# Fitting a Helical Minibinder to RNA-Binding Protein 39

A protein surface that mixes hydrocarbon side chains with charges and exposed backbone poses a chemical problem. A binder gains by covering the nonpolar parts, but every polar group it buries loses water and needs a new partner. The site considered here, on human RNA-binding protein 39, presented such a mixture across two helices and a neighboring strand.

Target sequence: MIDNLTPEERDARTVFCMQLAARIRPRDLEEFFSTVGKVRDVRMISDRNSRRSKGIAYVEFVDVSSVPLAIGLTGQRVLGVPIIVQASQAEKNRAAA

Starting 68-residue minibinder: SDEEEEEEVRRFVRRVVEEAREYFGVERAEEEVKRLYRNLKKRSAFLGYSPEFLKRFKKIAKELLEEQ

Modelled complex:
Amino acid sequence: MIDNLTPEERDARTVFCMQLAARIRPRDLEEFFSTVGKVRDVRMISDRNSRRSKGIAYVEFVDVSSVPLAIGLTGQRVLGVPIIVQASQAEKNRAAA
Amino acid sequence: SDEEEEEEVRRFVRRVVEEAREYFGVERAEEEVKRLYRNLKKRSAFLGYSPEFLKRFKKIAKELLEEQ
């Protein structure tokens, strides 16, 4: 039986990435974020009307403990562009700690 | 320049240490930062981290974790 996580539990394991390089691929994000934990899913966001990448993605980890370290990767370069990383529930997670 | 690169690495390590301390607590943060270092080194060719970058990361992490 595969994980049957609630949306809240999935959000707790998910980071929001911004300022992504135009040519970025899901593999680039998976490799980069594997430094802080096992990646379960990468969801690239594109604007269908503009045909341009919005420069954003969601990265879901297997373990919630990967999220704080992933936030710490903010400012590191992926394909030459510094990435911005935020937890989707960063303040909620920090308040609960 | 070397000074600019060291400052960039220091900012990175400081952010990592701060996030680790906030979530894992002071004692566990050291273990998590060391684990991150090993993973960066393991993937360094793909991620483009030079041996000099990794040396600076390790040195600065030790300094910042000892400051408490």
């Amino acid at each position: 039986m595969i994980d049957n996580l609630t949306p809240e539990e999935r959000d707790a394991r998910t980071v929001f990435c911004m300022q992504l390089a135009a040519r970025i691929r899901p593999r680039d994000l998976e490799e980069f974020f594997s430094t802080v934990g096992k990646v379960r899913d990468v969801r690239m966001i594109s604007d269908r009307n503009s045909r341009r990448s919005k420069g954003i993605a969601y990265v879901e980890f297997v373990d919630v403990s990967s999220v704080p370290l992933a936030i710490g990767l903010t400012g590191q370069r992926v394909l030459g562009v510094p990435i911005i990383v935020q937890a989707s529930q960063a303040e909620k997670n920090r308040a609960a700690a | 320049s070397d000074e600019e690169e060291e400052e960039e690495v220091r900012r990175f390590v400081r952010r990592v240490v701060e996030e680790a301390r906030e979530y894992f607590g002071v004692e566990r943060a050291e273990e998590e930062v060391k684990r991150l270092y090993r993973n960066l080194k393991k993937r360094s060719a793909f991620l483009g981290y030079s041996p000099e970058f990794l040396k600076r990361f390790k040195k600065i992490a030790k300094e910042l974790l000892e400051e408490q």

All structures and effects described here were computed by a structure prediction model, and real binding may differ. Each variant was made from, and compared with, the best design so far, called the parent.

## Contacts along the two target helices

The first variant changed binder Glu22 to Asp, Asn39 to Tyr and Phe46 to Pro. Glu22 had no steady target contact, Asn39 hydrogen-bonded to the backbone of target Thr35, and Phe46 rested against target Glu31. The combination was predicted to be severely damaging, and no reliable binding pose emerged. Proline may have disrupted the binder's second helix, or tyrosine may have been too large to replace the asparagine, but the effects could not be separated.

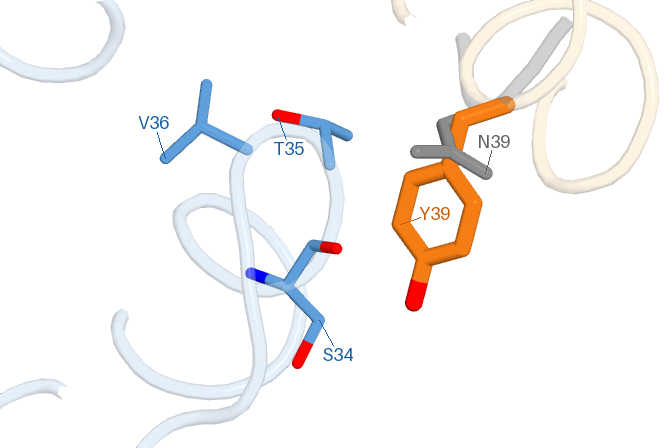
Asn39 to Tyr is overlaid on the parent's pose, with the old side chain gray, the new one orange, and target Ser34, Thr35 and Val36 blue. In every panel, a dashed line is a polar contact in that particular model; only those that persist from model to model count as bonds in the text.

Binder Phe24 to Tyr, Arg43 to Asn and Phe46 to Ile came next. Phe24 touched target Ser65 and Leu69, Arg43 formed a salt bridge with target Glu31, and Phe46 lay against that same glutamate. This variant was predicted to bind worse. Its placement was uncertain, and loss of the charge pair was only one plausible cause.

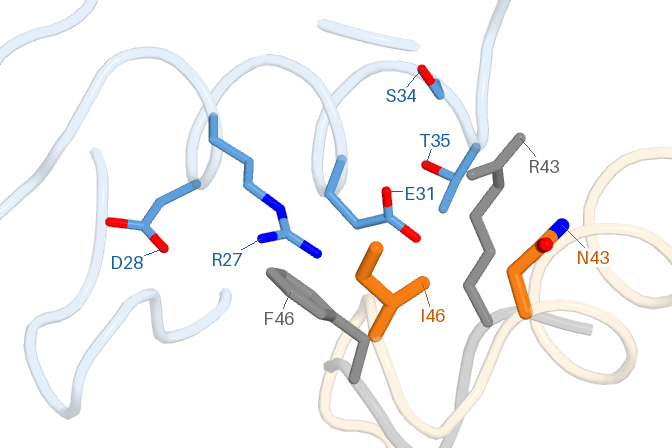
Phe46 to Ile and Arg43 to Asn are overlaid on the parent's pose near target Arg27, Glu31 and Ser34.

Binder Phe24 to Val, made alone, removed the ring lying on target Ser65 and Leu69. The modelled interface deteriorated sharply, leaving no well-defined pose. Valine was probably too short to cover this patch, and it also favors helices less.

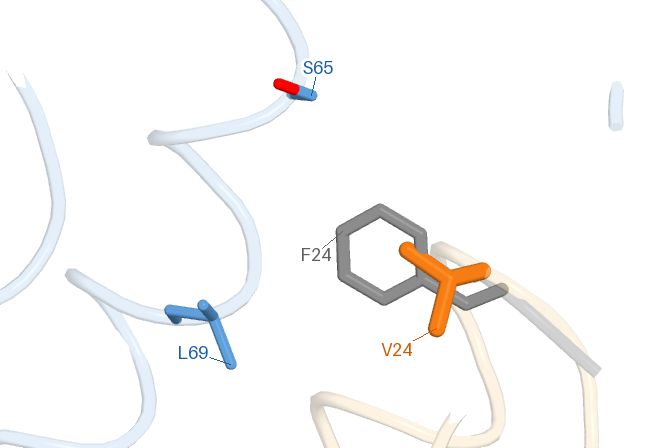
Phe24 to Val is overlaid on the parent's pose beside target Ser65 and Leu69.

Another variant combined binder Arg15 to Tyr, Asn39 to Arg and Arg43 to Lys. The old residues had bonded, respectively, to the target's Thr74 backbone, Thr35 backbone and Glu31 carboxylate. The result was computed to be highly unfavorable. With these polar contacts altered together and no dependable pose, no single substitution could be blamed.

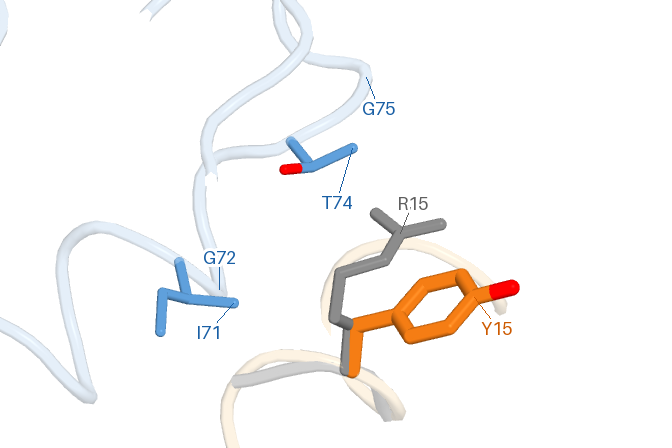
Arg15 to Tyr is overlaid on the parent's pose near target Ile71, Gly72, Thr74 and Gly75.

## The target strand and the helix before it

Binder Phe12 to Met was paired with Glu19 to Gln. Phe12 had touched target Leu73 and Gln76, and Glu19 had touched target Ile71. The pair was predicted to be advantageous, and this variant became the parent. Met12 kept only the Gln76 contact, Gln19 hydrogen-bonded to the backbone of target Pro68, and binder Glu8 gained a salt bridge with target Arg77. An amide can donate a hydrogen bond to a carbonyl whereas a carboxylate cannot, which may have helped, although neither substitution was tested alone.

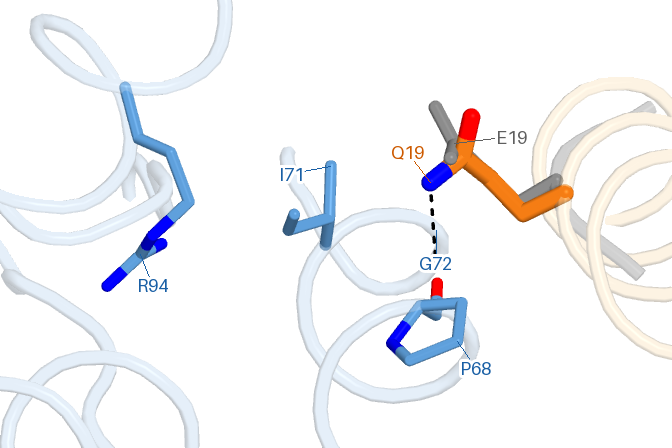
Glu19 to Gln is shown with target Pro68, Ile71, Gly72 and Arg94.

Binder Glu8 to Gln and Tyr49 to Glu followed. Glu8 paired with target Arg77, while Tyr49, in a loop, hydrogen-bonded to target Gln76 and the Arg77 backbone. Predicted binding was far worse. Neither new residue held a steady target contact, suggesting that the binder had lost much of its attachment to the strand.

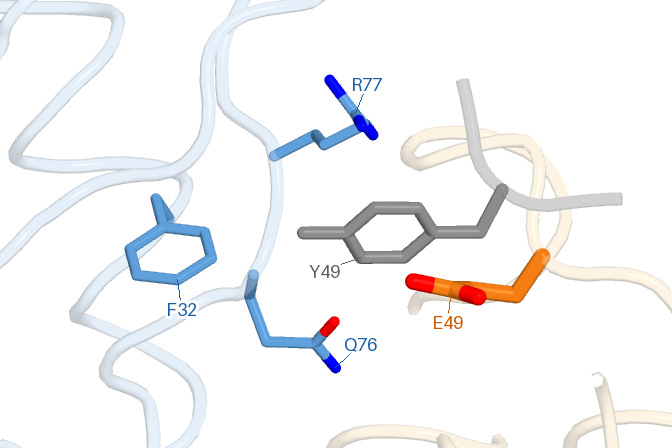
Tyr49 to Glu is shown with target Phe32, Gln76 and Arg77.

In the binder's first helix, Val16 to Leu enlarged a residue that sat against target Gly72. The modelled interface improved, and the substitution was carried forward. Leu16 reached target Leu69 as well, although binder Gln19 and Leu36 lost some packing. Glycine leaves room on a helix surface, and the longer side chain probably filled it better.

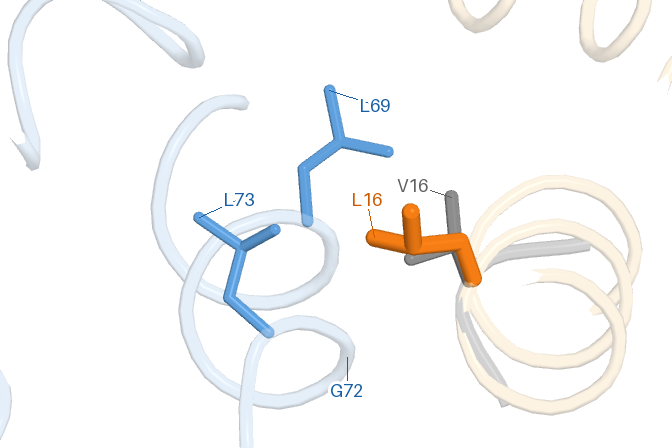
Val16 to Leu is shown with target Leu69, Gly72 and Leu73.

Binder Leu16 to Gln then put an amide where leucine had met target Leu69 and Gly72. This was computed to be unfavorable. Gln16 hydrogen-bonded to the Gly72 backbone but lost Leu69, so the new bond apparently did not repay the lost nonpolar contact.

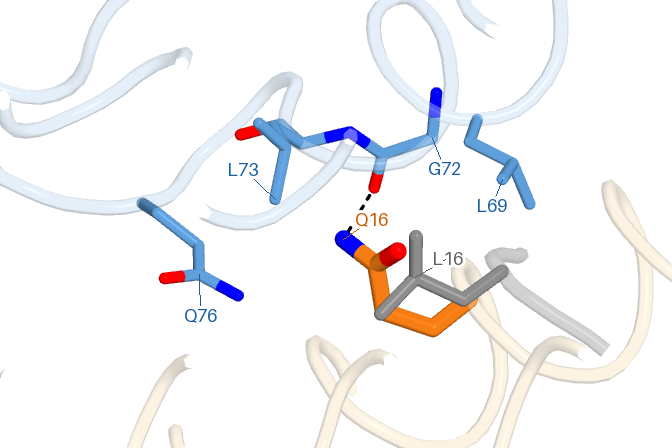
Leu16 to Gln is shown with target Leu69, Gly72, Leu73 and Gln76.

Binder Arg15 to Glu was combined with Ala20 to Leu. Arg15 lay across target Gly72 and Thr74, and Ala20 only grazed target Leu69. The variant was predicted to bind much worse and could not be placed reliably. Charge reversal, crowding around the former alanine, or both may have been responsible.

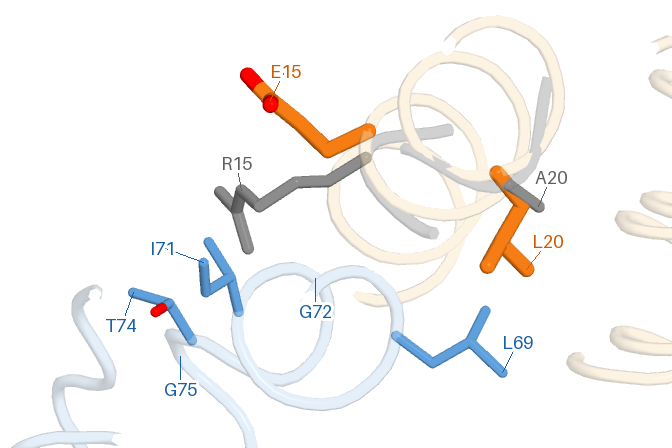
Arg15 to Glu and Ala20 to Leu are overlaid on the parent's pose near target Leu69, Gly72 and Thr74.

## The polar flanks and the nonpolar center

Binder Arg43 to Asn was now made alone, replacing the residue that touched target Ser34 and formed a salt bridge with target Glu31. It was predicted to be very damaging, and no trustworthy pose remained. A short, neutral asparagine presumably offered neither the reach nor the charge to engage the glutamate.

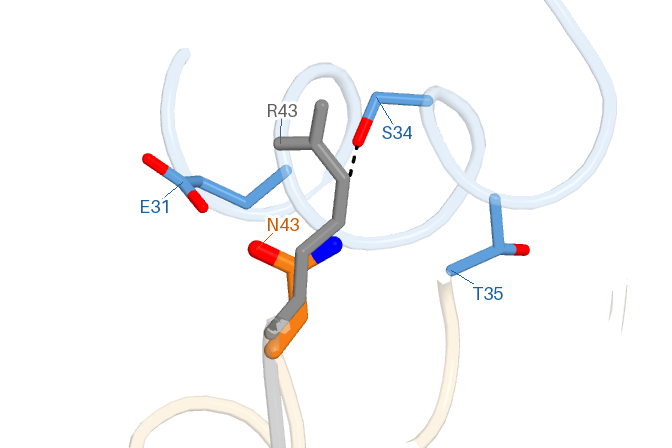
Arg43 to Asn is shown with target Glu31, Ser34 and Thr35.

Binder Tyr49 to Ile altered the loop residue bonded to target Gln76 and the Arg77 backbone. The modelled interface deteriorated greatly. Ile49 only brushed Gln76, and binder Arg15 lost its packing against target Gly72 and Thr74. Together with the earlier glutamate variant, this suggested a need for tyrosine's combination of a ring and a hydroxyl group.

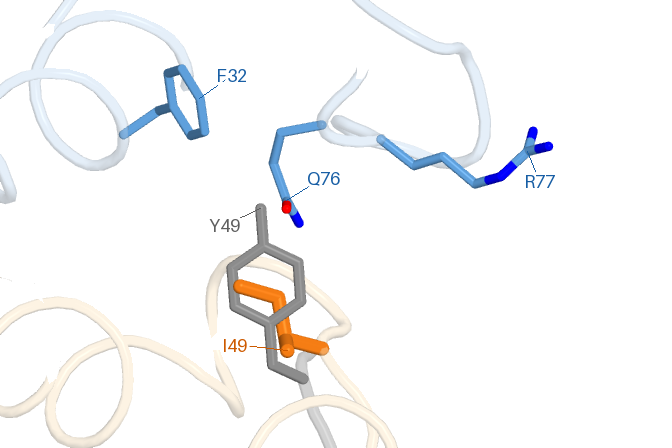
Tyr49 to Ile is shown with target Phe32, Gln76 and Arg77.

Binder Leu16 to Phe introduced a ring at the position touching target Leu69 and Gly72. Predicted to bind better, this variant became the parent. Phe16 kept those contacts and added target Val36 and Leu73, while binder Gln19 regained its packing. The broad ring probably helped by spanning nonpolar groups from both target helices.

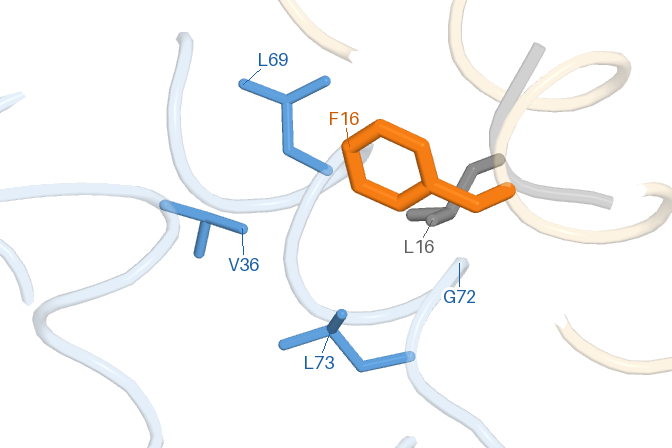
Leu16 to Phe is shown with target Val36, Leu69, Gly72 and Leu73.

In the binder's second helix, Phe46 to Gln replaced a ring resting on target Arg27 and Glu31. The change was computed to be unfavorable. Gln46 retained only Glu31. Charged side chains have hydrocarbon stems, and phenylalanine may have covered these better than glutamine did.

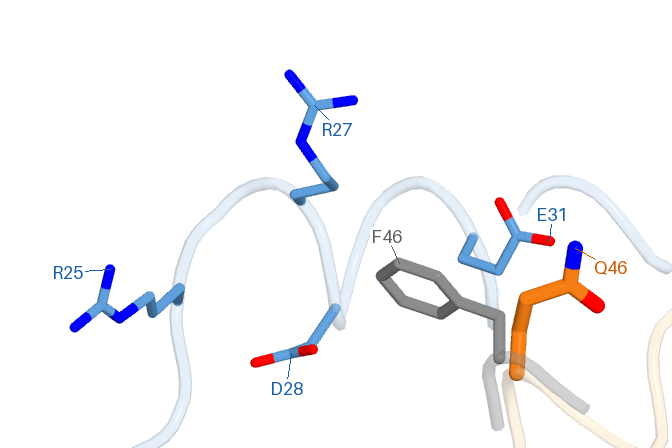
Phe46 to Gln is shown with target Arg25, Arg27, Asp28 and Glu31.

Binder Met12 to Gln, Leu40 to Met and Arg43 to Lys were made together. Met12 touched target Gln76, Leu40 grazed target Thr35 and Gln76, and Arg43 paired with target Glu31. The set was predicted to be advantageous, and all three were kept. Gln12 hydrogen-bonded to the backbone of target Gly75, Met40 remained marginal, and Lys43 preserved the salt bridge while bonding to target Ser34. The new bonds may have outweighed the loss of the bond from binder Tyr49 to the target Arg77 backbone, but individual credit could not be assigned.

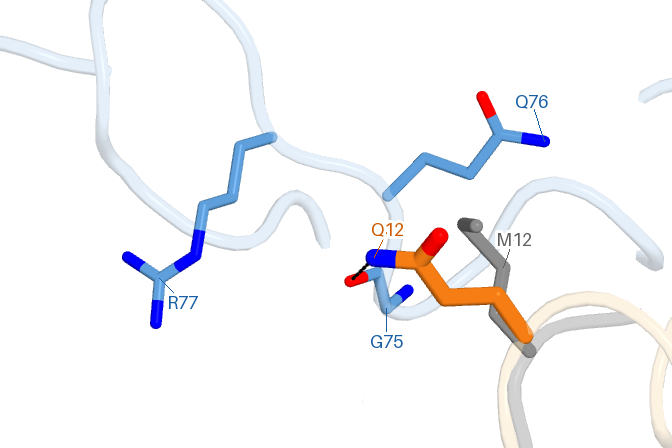
Met12 to Gln is shown with target Gly75, Gln76 and Arg77.

## The target surface from Pro68 to Thr74

Binder Tyr23 to Phe removed the hydroxyl from a ring lying on target Pro68. The substitution was predicted to be tolerated, with no clear gain, so the parent stayed. Phe23 made the same contact, implying that the hydroxyl contributed little.

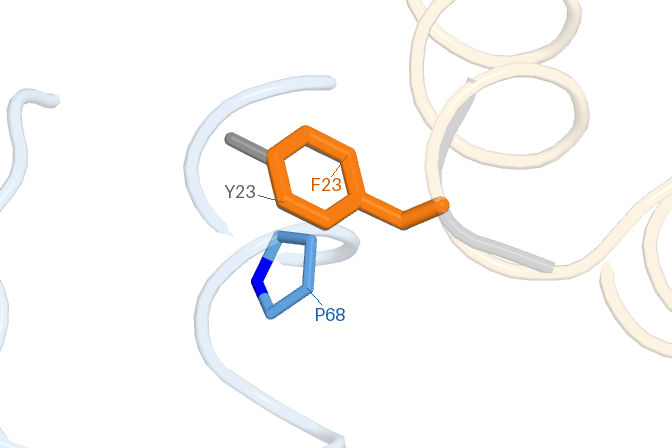
Tyr23 to Phe is shown with target Pro68.

Binder Glu32 to Leu exchanged a charged side chain touching target Leu69 for a nonpolar one. Binding was predicted to be far worse. Leu32 still touched Leu69, while binder Gln19 lost packing and binder Asn39 moved its hydrogen bond from the backbone of target Thr35 to the side chain. These shifts did not clearly explain so large an effect.

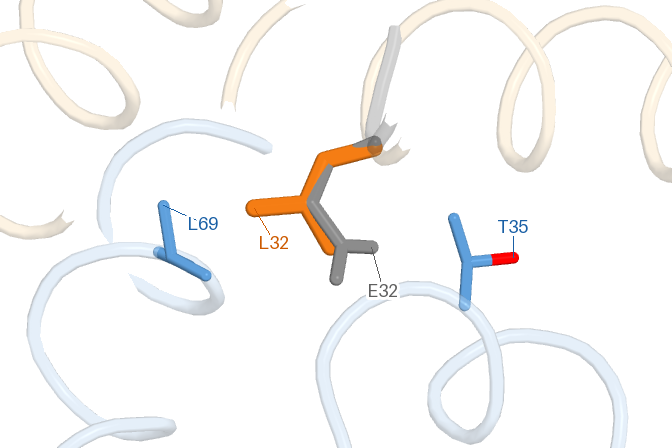
Glu32 to Leu is shown near target Thr35 and Leu69, with the parent overlaid on the variant's pose.

Binder Phe16 to Leu was coupled with Phe57 to Met. Phe16 spanned target Val36, Leu69, Gly72 and Leu73, whereas Phe57, in the third helix, scarcely reached target Gln76. The pair was computed to be strongly unfavorable. Leu16 lost Val36 and Leu73, consistent with the earlier preference for phenylalanine. Met57 remained peripheral, though an effect on the binder's own fold could not be excluded.

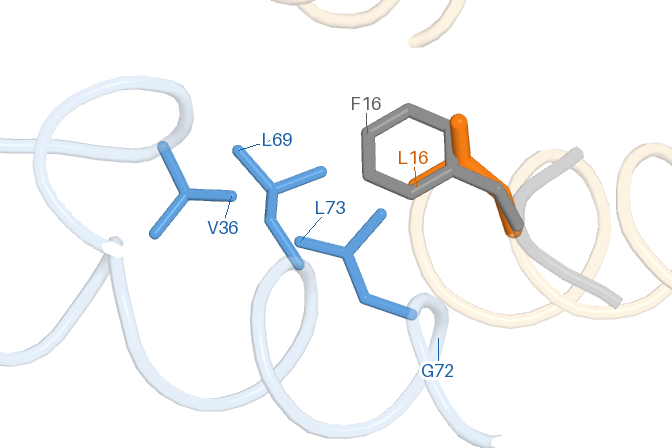
Phe16 to Leu is shown with target Val36, Leu69, Gly72 and Leu73.

Binder Phe16 to Trp placed a larger ring against the same target patch. The modelled interface deteriorated. Trp16 kept phenylalanine's contacts and hydrogen-bonded to the backbone of target Leu69, but binder Arg15 lost target Gly72 and binder Gln19 lost target Ile71. The indole may have been bulky enough to displace its neighbors.

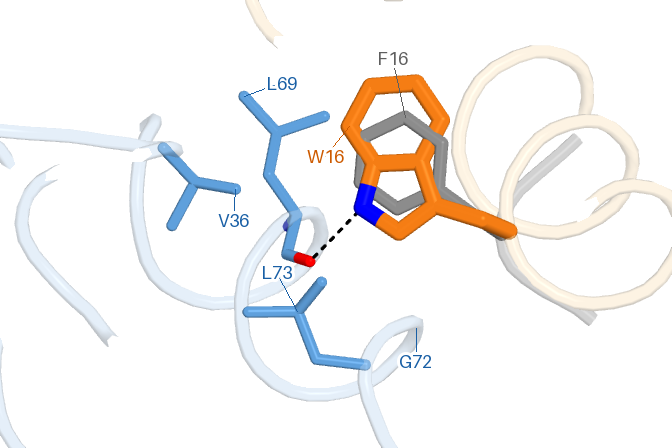
Phe16 to Trp is shown with target Val36, Leu69, Gly72 and Leu73.

Binder Arg15 to Lys changed the residue lying across target Gly72 and Thr74. Predicted binding was essentially unchanged, and the parent was retained. Lys15 kept those contacts and also touched target Ile71, suggesting that either long, positively charged side chain could serve.

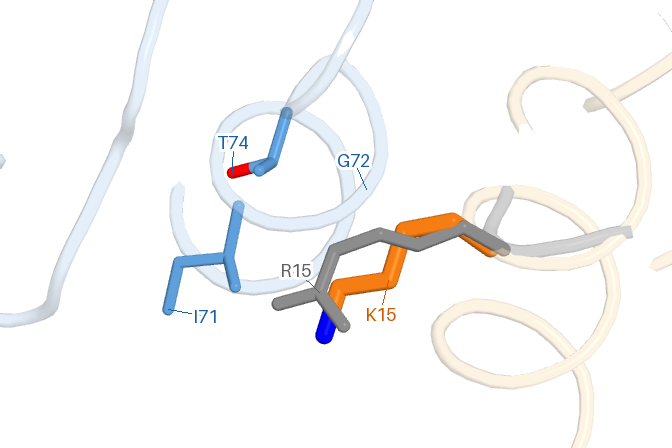
Arg15 to Lys is shown with target Ile71, Gly72 and Thr74.

## The interface as a whole

The best design carried Phe12 to Gln, Val16 to Phe, Glu19 to Gln, Leu40 to Met and Arg43 to Lys. It was predicted to bind far better than the starting design, with a confidently modelled interface.

Final sequence: SDEEEEEEVRRQVRRFVEQAREYFGVERAEEEVKRLYRNMKKKSAFLGYSPEFLKRFKKIAKELLEEQ

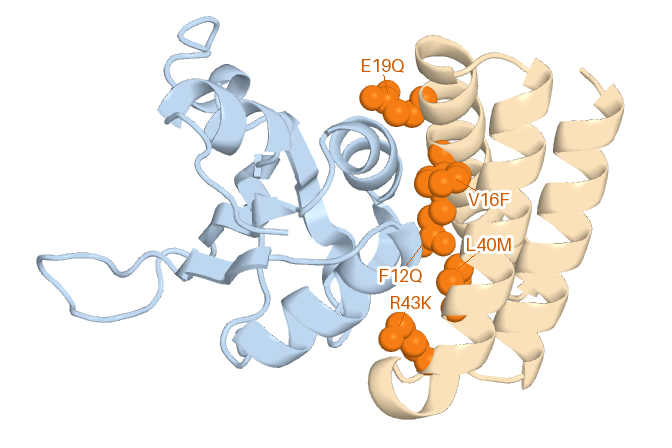
The final complex is shown with the target pale blue, the binder pale orange, and side chains that differ from the start as orange spheres.

The predictions favored a nonpolar center bordered by specific polar contacts. At binder position 16, phenylalanine best suited the patch formed by target Val36, Leu69, Gly72 and Leu73, ahead of smaller, polar or larger alternatives. The predictions also favored keeping binder Phe24 against target Leu69, Phe46 against target Arg27 and Glu31, and Tyr49 beside target Gln76.

Around this center, the preferred designs had a long, positive side chain at binder position 43 to pair with target Glu31. Glutamines at binder positions 12 and 19 bonded to the target backbone, although each was introduced only alongside other substitutions. Binder position 15 accepted arginine or lysine, and position 23 tyrosine or phenylalanine. The computed results argued against replacing the rings at positions 16, 24, 46 and 49 with smaller side chains, putting a short neutral residue at position 43, or assuming that a nonpolar neighbor on the target made leucine a better choice than binder Glu32.